Tuning a nanobody against a putative SPP1-family phage head-tail adaptor

The target is a putative SPP1-family phage head-tail adaptor from Sphingopyxis, or possibly one domain of it: MKPFVLDQKITLQRYTATQDEYGEEVRTWTDLGDERAKKFQGRGDERRQAAREQGTKTATFMMHSNARTRGLLVRDRIVHDGANWDITDVSDGSPQRGFLEATATRVVE

The starting binder is a 113-residue nanobody: DVQLVESGGGLVQPGGSLRLSCAASESIVRRYYMAWYRQGPGEQRELVAVINLADETEYADSVKGRFTISRDNAKNMVYLLMSNLRPEDTAVYYCNRLKGEPWGQGTQVTVSS

A model of the two together, with the target as the first chain:
């Protein structure tokens, strides 16, 4: 198998939630840390639908499997290239051990 | 082809408890985030609970503190322990990997006085 390069920098973030005086949820995001990742825009059928669905993009981020990345929650997000990517799926990646894949979407501004 | 079989539903009184089970036909439980969803009459399927690859758990606000998701990777099983059940918990419950397909038949939970 040929090596590939984790050439993207991503920041993982987690929110805590509180209620304001009106009972509305207030989210405060904190950094969990940075990871090196490989970004794949062609992974999953959702990528081919982005233009027709107006205003969203889907990508898969491959990163090292470690204690931080294996502990990602659904409420976590990926910050990459100035945009927030909402996680939609996570798996242990390809048959080659040591990698984790997160599929995520963003709103196109 | 993965088959998912949910069981353990039934009719219970408010405040009661149920334990749902999910059997997968293939070894997917250890490889994926596993989740329980529910769908009430005329509603969309909503995410109820998730367990990640580090066995950390996450719950919808409406069930937090009452429901517990767990899994047994060796048996390829996922569980949902439900306590202090309320009428609004009435739904068909499904398990799957996060955002996965296909879906099983689900198991009906009915909470009624």
């Amino acid at each position: 198998m040929k090596p590939f390069v984790l050439d993207q920098k991503i920041t993982l973030q987690r929110y805590t939630a509180t209620q304001d005086e009106y009972g509305e949820e207030v989210r405060t995001w904190t950094d969990l840390g940075d990871e090196r990742a490989k970004k794949f825009q062609g992974r999953g059928d959702e990528r081919r639908q982005a233009a027709r669905e107006q205003g969203t993009k889907t990508a898969t981020f491959m990163m090292h499997s470690n204690a931080r990345t294996r502990g990602l929650l659904v409420r976590d997000r990926i910050v990459h290239d100035g945009a927030n990517w909402d996680i939609t799926d996570v798996s242990d990646g390809s048959p080659q051990r040591g990698f984790l894949e997160a599929t995520a979407t963003r709103v196109v501004e | 082809d993965v088959q998912l079989v949910e069981s353990g539903g039934g009719l219970v009184q408010p405040g009661g408890s149920l334990r749902l089970s999910c059997a997968a036909s293939e070894s997917i439980v250890r490889r994926y985030y596993m989740a329980w969803y529910r769908q009430g009459p005329g509603e969309q399927r909503e995410l109820v609970a998730v367990i990640n690859l580090a066995d950390e758990t996450e719950y919808a606000d409406s069930v937090k503190g009452r429901f517990t998701i767990s899994r047994d990777n060796a048996k390829n099983m996922v569980y949902l322990l439900m306590s202090n059940l309320r009428p609004e918990d009435t739904a068909v419950y499904y398990c799957n990997r996060l955002k996965g397909e296909p879906w099983g038949q689900g198991t009906q939970v009915t909470v009624s006085s």

The site comprises the target's helical R70 and G71, the loop from L72 to R75, and a strand from T88 to S91 that leads into D92. The nanobody starts with CDR2 along R70 to R75, CDR1 on L72 and V90 to D92, and CDR3 on V74, T88 and D89. Numbering is sequential along each chain and follows no antibody scheme. None of these binders has been made or tested, so every structure and binding effect is a prediction.

Round 1 uses the starting design as its baseline, meaning the best design so far. When E56R and L98S are introduced, predicted binding is greatly weakened. Binder E56 only grazes target G71 and L73, while binder L98 rests on target V74. The variant has no reliable pose, and neither substitution can be singled out.

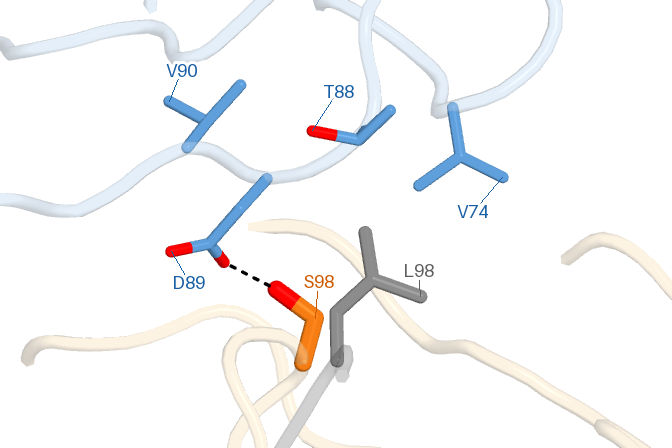
L98S near target V74, T88, D89 and V90, with the old side chain gray, the new one orange and target residues blue. Each close-up shows one of several predicted models, with close polar atoms joined by dashes; the discussion ignores those that don't recur across predictions.

When N52Q and E58M are modeled in round 2, the complex is strongly destabilized. In the baseline, N52 hydrogen-bonds to the target backbone at G71 and L72, and E58 does so at V74 and R75. Glutamine's extra length and methionine's lack of a carboxylate could each disturb these bonds, though no dependable pose shows it.

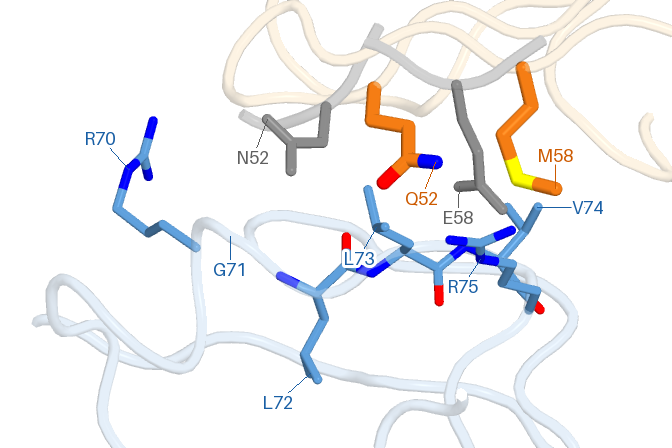
N52Q and E58M beside target R70 through R75.

For round 3, let's talk about E58F. It is predicted to hurt binding badly. The variant cannot be placed with confidence, but a phenyl ring cannot make glutamate's hydrogen bonds, and it is probably a poorer neighbor for the positive target R75.

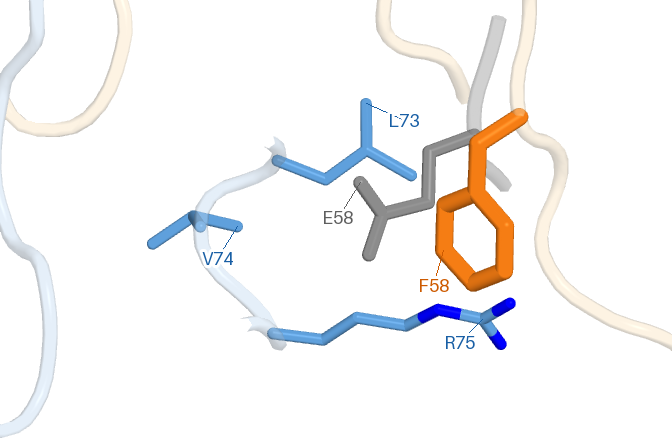
E58F with target L73, V74 and R75.

Round 4 pairs R31F with Y33S, and expected affinity is severely compromised. Binder R31 forms a salt bridge with target D92, while binder Y33 lies against target L72 and V90 and hydrogen-bonds to the L72 backbone. The pair removes a charge and much nonpolar surface, and no convincing pose remains. Either loss could matter.

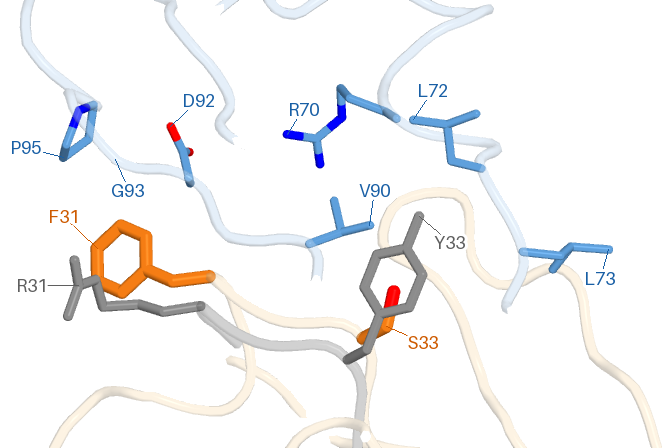
R31F and Y33S among target residues including L72, V90 and D92.

For predicted binding, Y33E in round 5 is very harmful. There is no trustworthy pose, but a likely reason is that it puts a charge against the nonpolar target L72 and V90, where a carboxylate would shed water with little compensation.

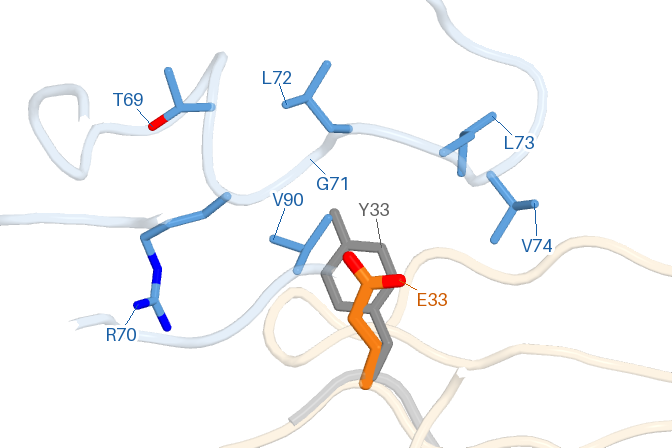
Y33E laid onto the earlier design's pose, with target T69 through V74 and V90.

When Y33L is introduced into the baseline in round 6, predicted binding improves. Leucine gives up tyrosine's contacts with target L72, but stays against target V90 and gains a backbone-to-backbone hydrogen bond with it. A smaller hydrophobic side chain may let the main chains draw closer. Elsewhere, binder N52 gains contact with target L73, while binder R31 loses its salt bridge and binder E58 its bond to the target V74 backbone. Y33L is carried forward.

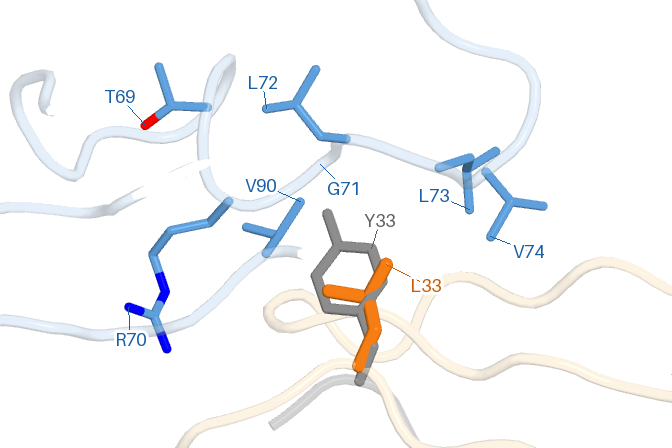
Y33L with target T69 through V74 and V90.

When L33F and E56L are modeled in round 7, the complex is destabilized. Binder F33 touches target L72, L73 and V90 but loses the backbone bond to V90, and binder L56 settles against target G71. Binder E58 regains its bond to target V74, and binder N52 loses target L73. This partial return to the tyrosine arrangement suggests that a ring holds the backbones apart, although E56L may contribute. Neither is kept.

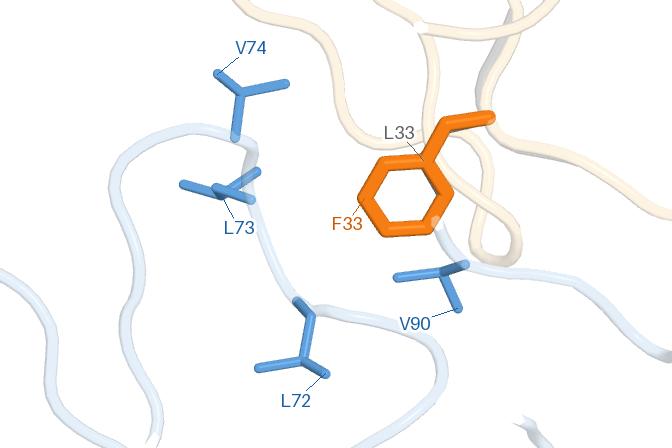
L33F with target L72, L73, V74 and V90.

Round 8 brings us to R31H. It is predicted to help binding. Histidine keeps the main-chain bond with target D92, hydrogen-bonds to its side chain, and lies against both D92 and neighboring G93. Binder L98 also picks up target T88. The compact polar ring may fit this spot better than a long, flexible arginine. R31H joins Y33L in the baseline.

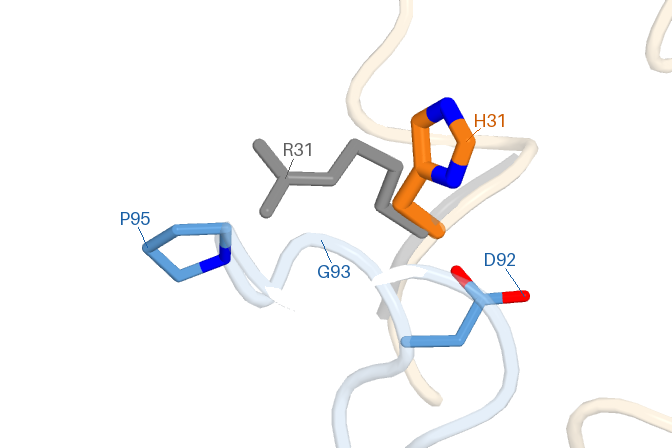
R31H with target D92, G93 and P95.

Round 9 combines L53T and E58D, and expected affinity is heavily compromised. In the baseline, L53 leans on target R70 and S91, and E58 now forms a salt bridge with target R75. Threonine offers less nonpolar surface and aspartate less reach, but without a credible pose the cause stays open.

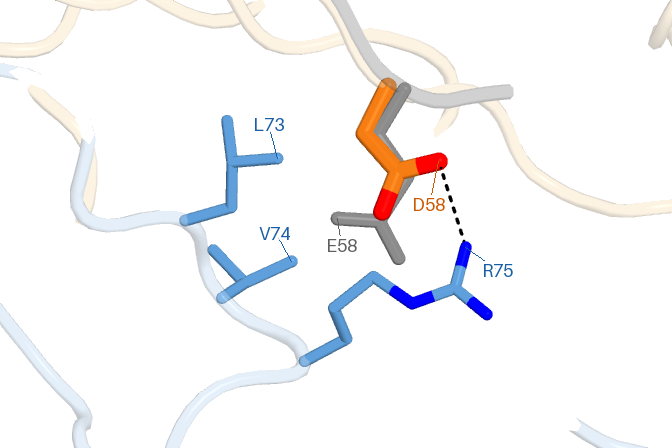
E58D with target L73, V74 and R75.

For predicted binding, E58D with L98N in round 10 is beneficial. Binder D58 keeps the salt bridge to target R75 and touches target L73, while binder position 98 trades target V74 and T88 for D89. Nonpolar contact spreads too, with binder L33 reaching target L73 and V74, and binder L53 reaching target V90. Neither substitution can take sole credit, and both enter the baseline. Since aspartate is acceptable here, L53T becomes the likelier problem in round 9.

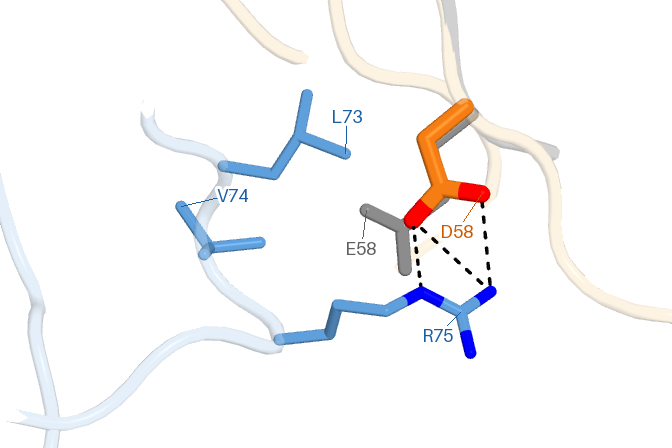
E58D beside target L73, V74 and R75.

When H31R is introduced into this baseline in round 11, predicted binding is sharply weakened. Arginine retains the backbone bond and close contact with target D92, and replaces histidine's hydrogen bond with a salt bridge. Those contacts don't explain so large a drop, but its direction agrees with round 8: an available salt bridge is no guarantee of a better design.

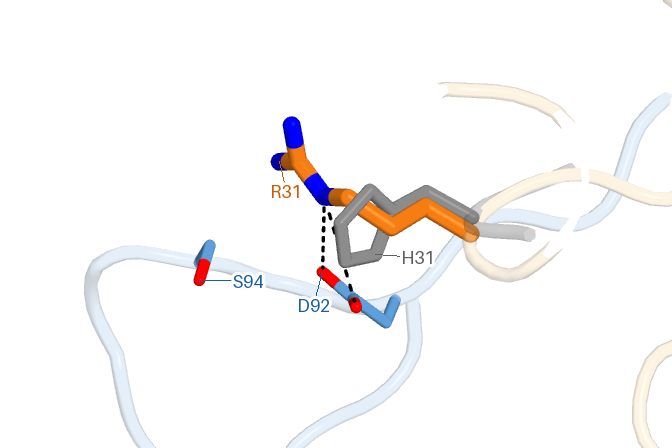
H31R with target D92 and S94.

When L53V and G100W are modeled in round 12, the complex is destabilized. Valine still touches target R70 and V90 but no longer reaches S91 or D92, and binder A54 loses its backbone bond to target R70. Binder G100 has no steady contact, and tryptophan there only brushes target R47 and T88.

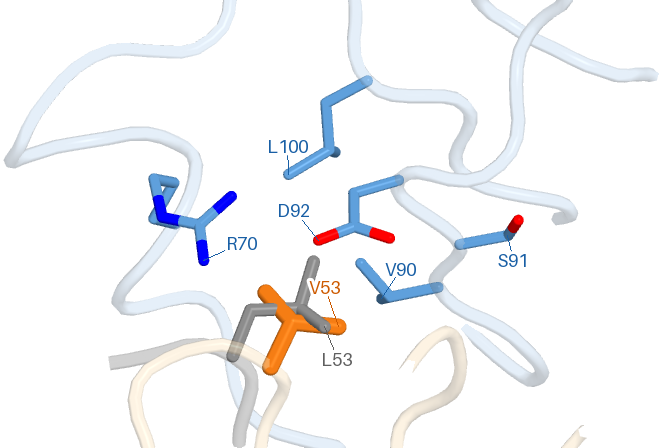
L53V with target R70, V90, S91, D92 and L100.

For round 13, let's look at L53V alone. It is predicted to hurt binding. The same contacts with target S91 and D92 disappear, as does the bond from binder A54 to target R70, so these losses do not require the tryptophan. Leucine seems to span the gap between the target's helix and strand in a way that the shorter, beta-branched valine cannot.

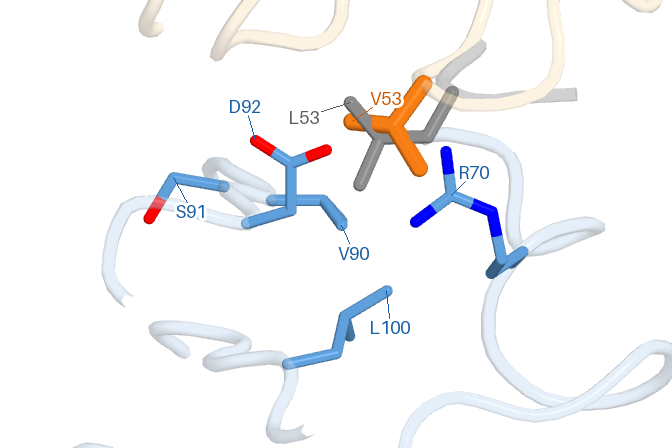
L53V beside target R70, V90 through D92, and L100.

Round 14 pairs H31L with N52Y, and expected affinity is severely compromised. Leucine cannot make histidine's side-chain hydrogen bond to target D92, and tyrosine is probably too bulky for asparagine's place against target G71 to L73. No reliable pose emerges, and the effects cannot be separated.

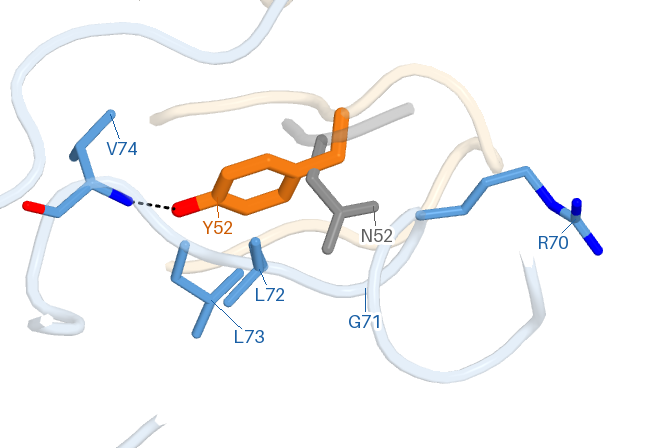
N52Y with target R70 through V74.

For predicted binding, N52L with L53F in round 15 is very harmful. The first removes the amide that bonds to the target backbone at G71 and L72, and the second puts a larger ring between target R70 and V90. Either could be responsible, and the variant's placement is too uncertain to say more.

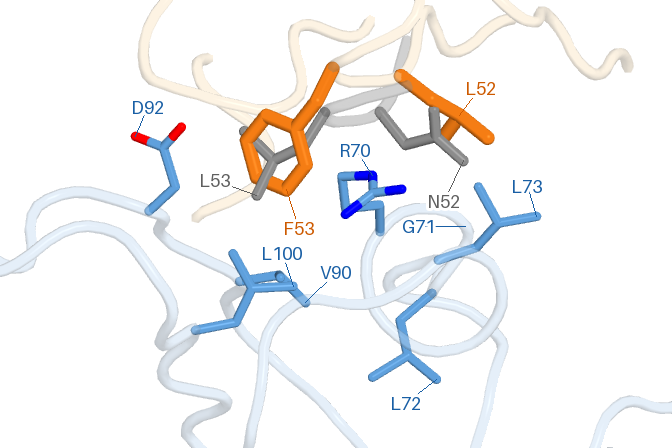
N52L and L53F among target residues including R70, G71, L72 and V90.

When N52D is introduced into the baseline in round 16, predicted binding is greatly weakened. Aspartate is nearly the same shape as asparagine, yet the variant finds no dependable pose. The likely explanation is that binder N52 donates hydrogen bonds to backbone carbonyls at target G71 and L72, whereas a carboxylate cannot donate and would repel those oxygens.

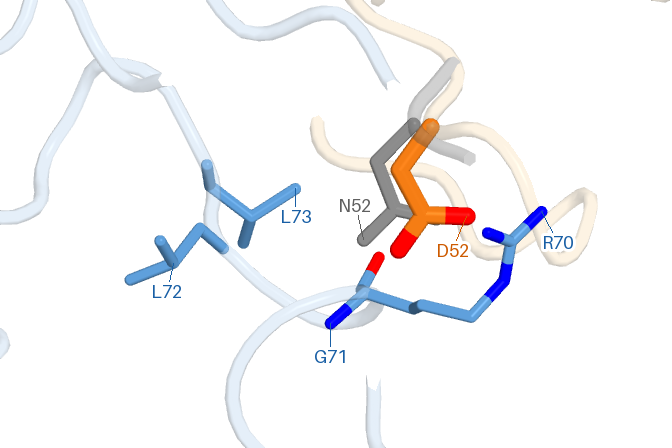
N52D laid onto the earlier design's pose, with target R70 through L73.

When N98S is modeled in round 17, the complex is essentially unaffected. Serine stays against target D89 and adds a hydrogen bond to it without a clear benefit, so the baseline keeps N98. This tolerance casts suspicion on E56R in round 1, although the surrounding sequence differs.

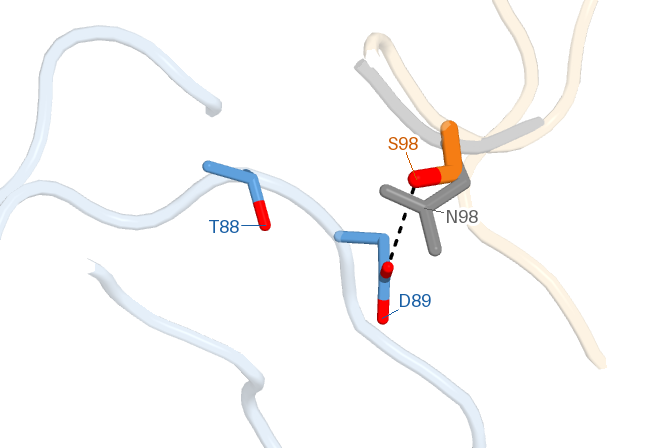
N98S with target T88 and D89.

The best design overall comes from round 10 and carries R31H, Y33L, E58D and L98N: DVQLVESGGGLVQPGGSLRLSCAASESIVRHYLMAWYRQGPGEQRELVAVINLADETDYADSVKGRFTISRDNAKNMVYLLMSNLRPEDTAVYYCNRNKGEPWGQGTQVTVSS

It is predicted to bind far better than the start, with moderate confidence in the modeled interface. Its framework L47 touches target V74, and its K64 sits near the like charge of target R75. The starting contacts of binder R97 and K99 with target D89 and T88 no longer appear.

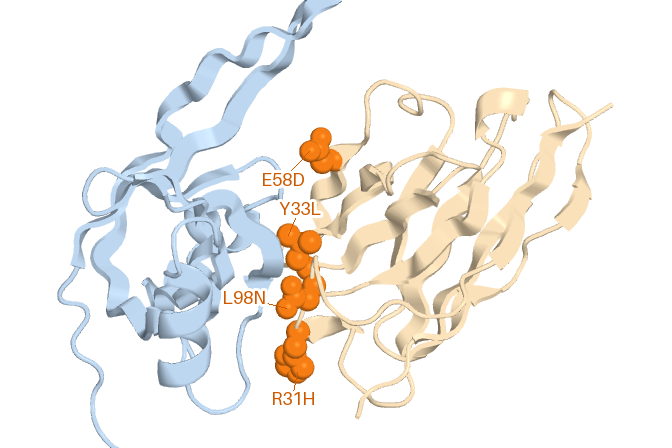
The whole final complex, with the target pale blue, the binder pale orange and side chains that differ from the start as orange spheres.

The predictions favor a binder whose CDR1 and CDR2 hydrogen-bond to the target backbone and fit medium-sized side chains around those bonds. In CDR1, that means histidine at 31 against target D92, and leucine at 33 on the nonpolar patch of target L73, V74 and V90. In CDR2, it means asparagine at 52 for the target backbone at G71 and L72, leucine at 53 reaching from target R70 to the strand, and an acidic residue at 58 beside target R75. Binder position 98 looks more forgiving, with asparagine or serine about equally suited to target D89.

On the binder, the predictions argue against arginine at 31, an acid or an aromatic ring at 33, aspartate at 52, valine at 53 and phenylalanine at 58. Every other replacement tried at 52 or 53 also fares poorly, though always alongside a second substitution, so N52 and L53 are best left in place.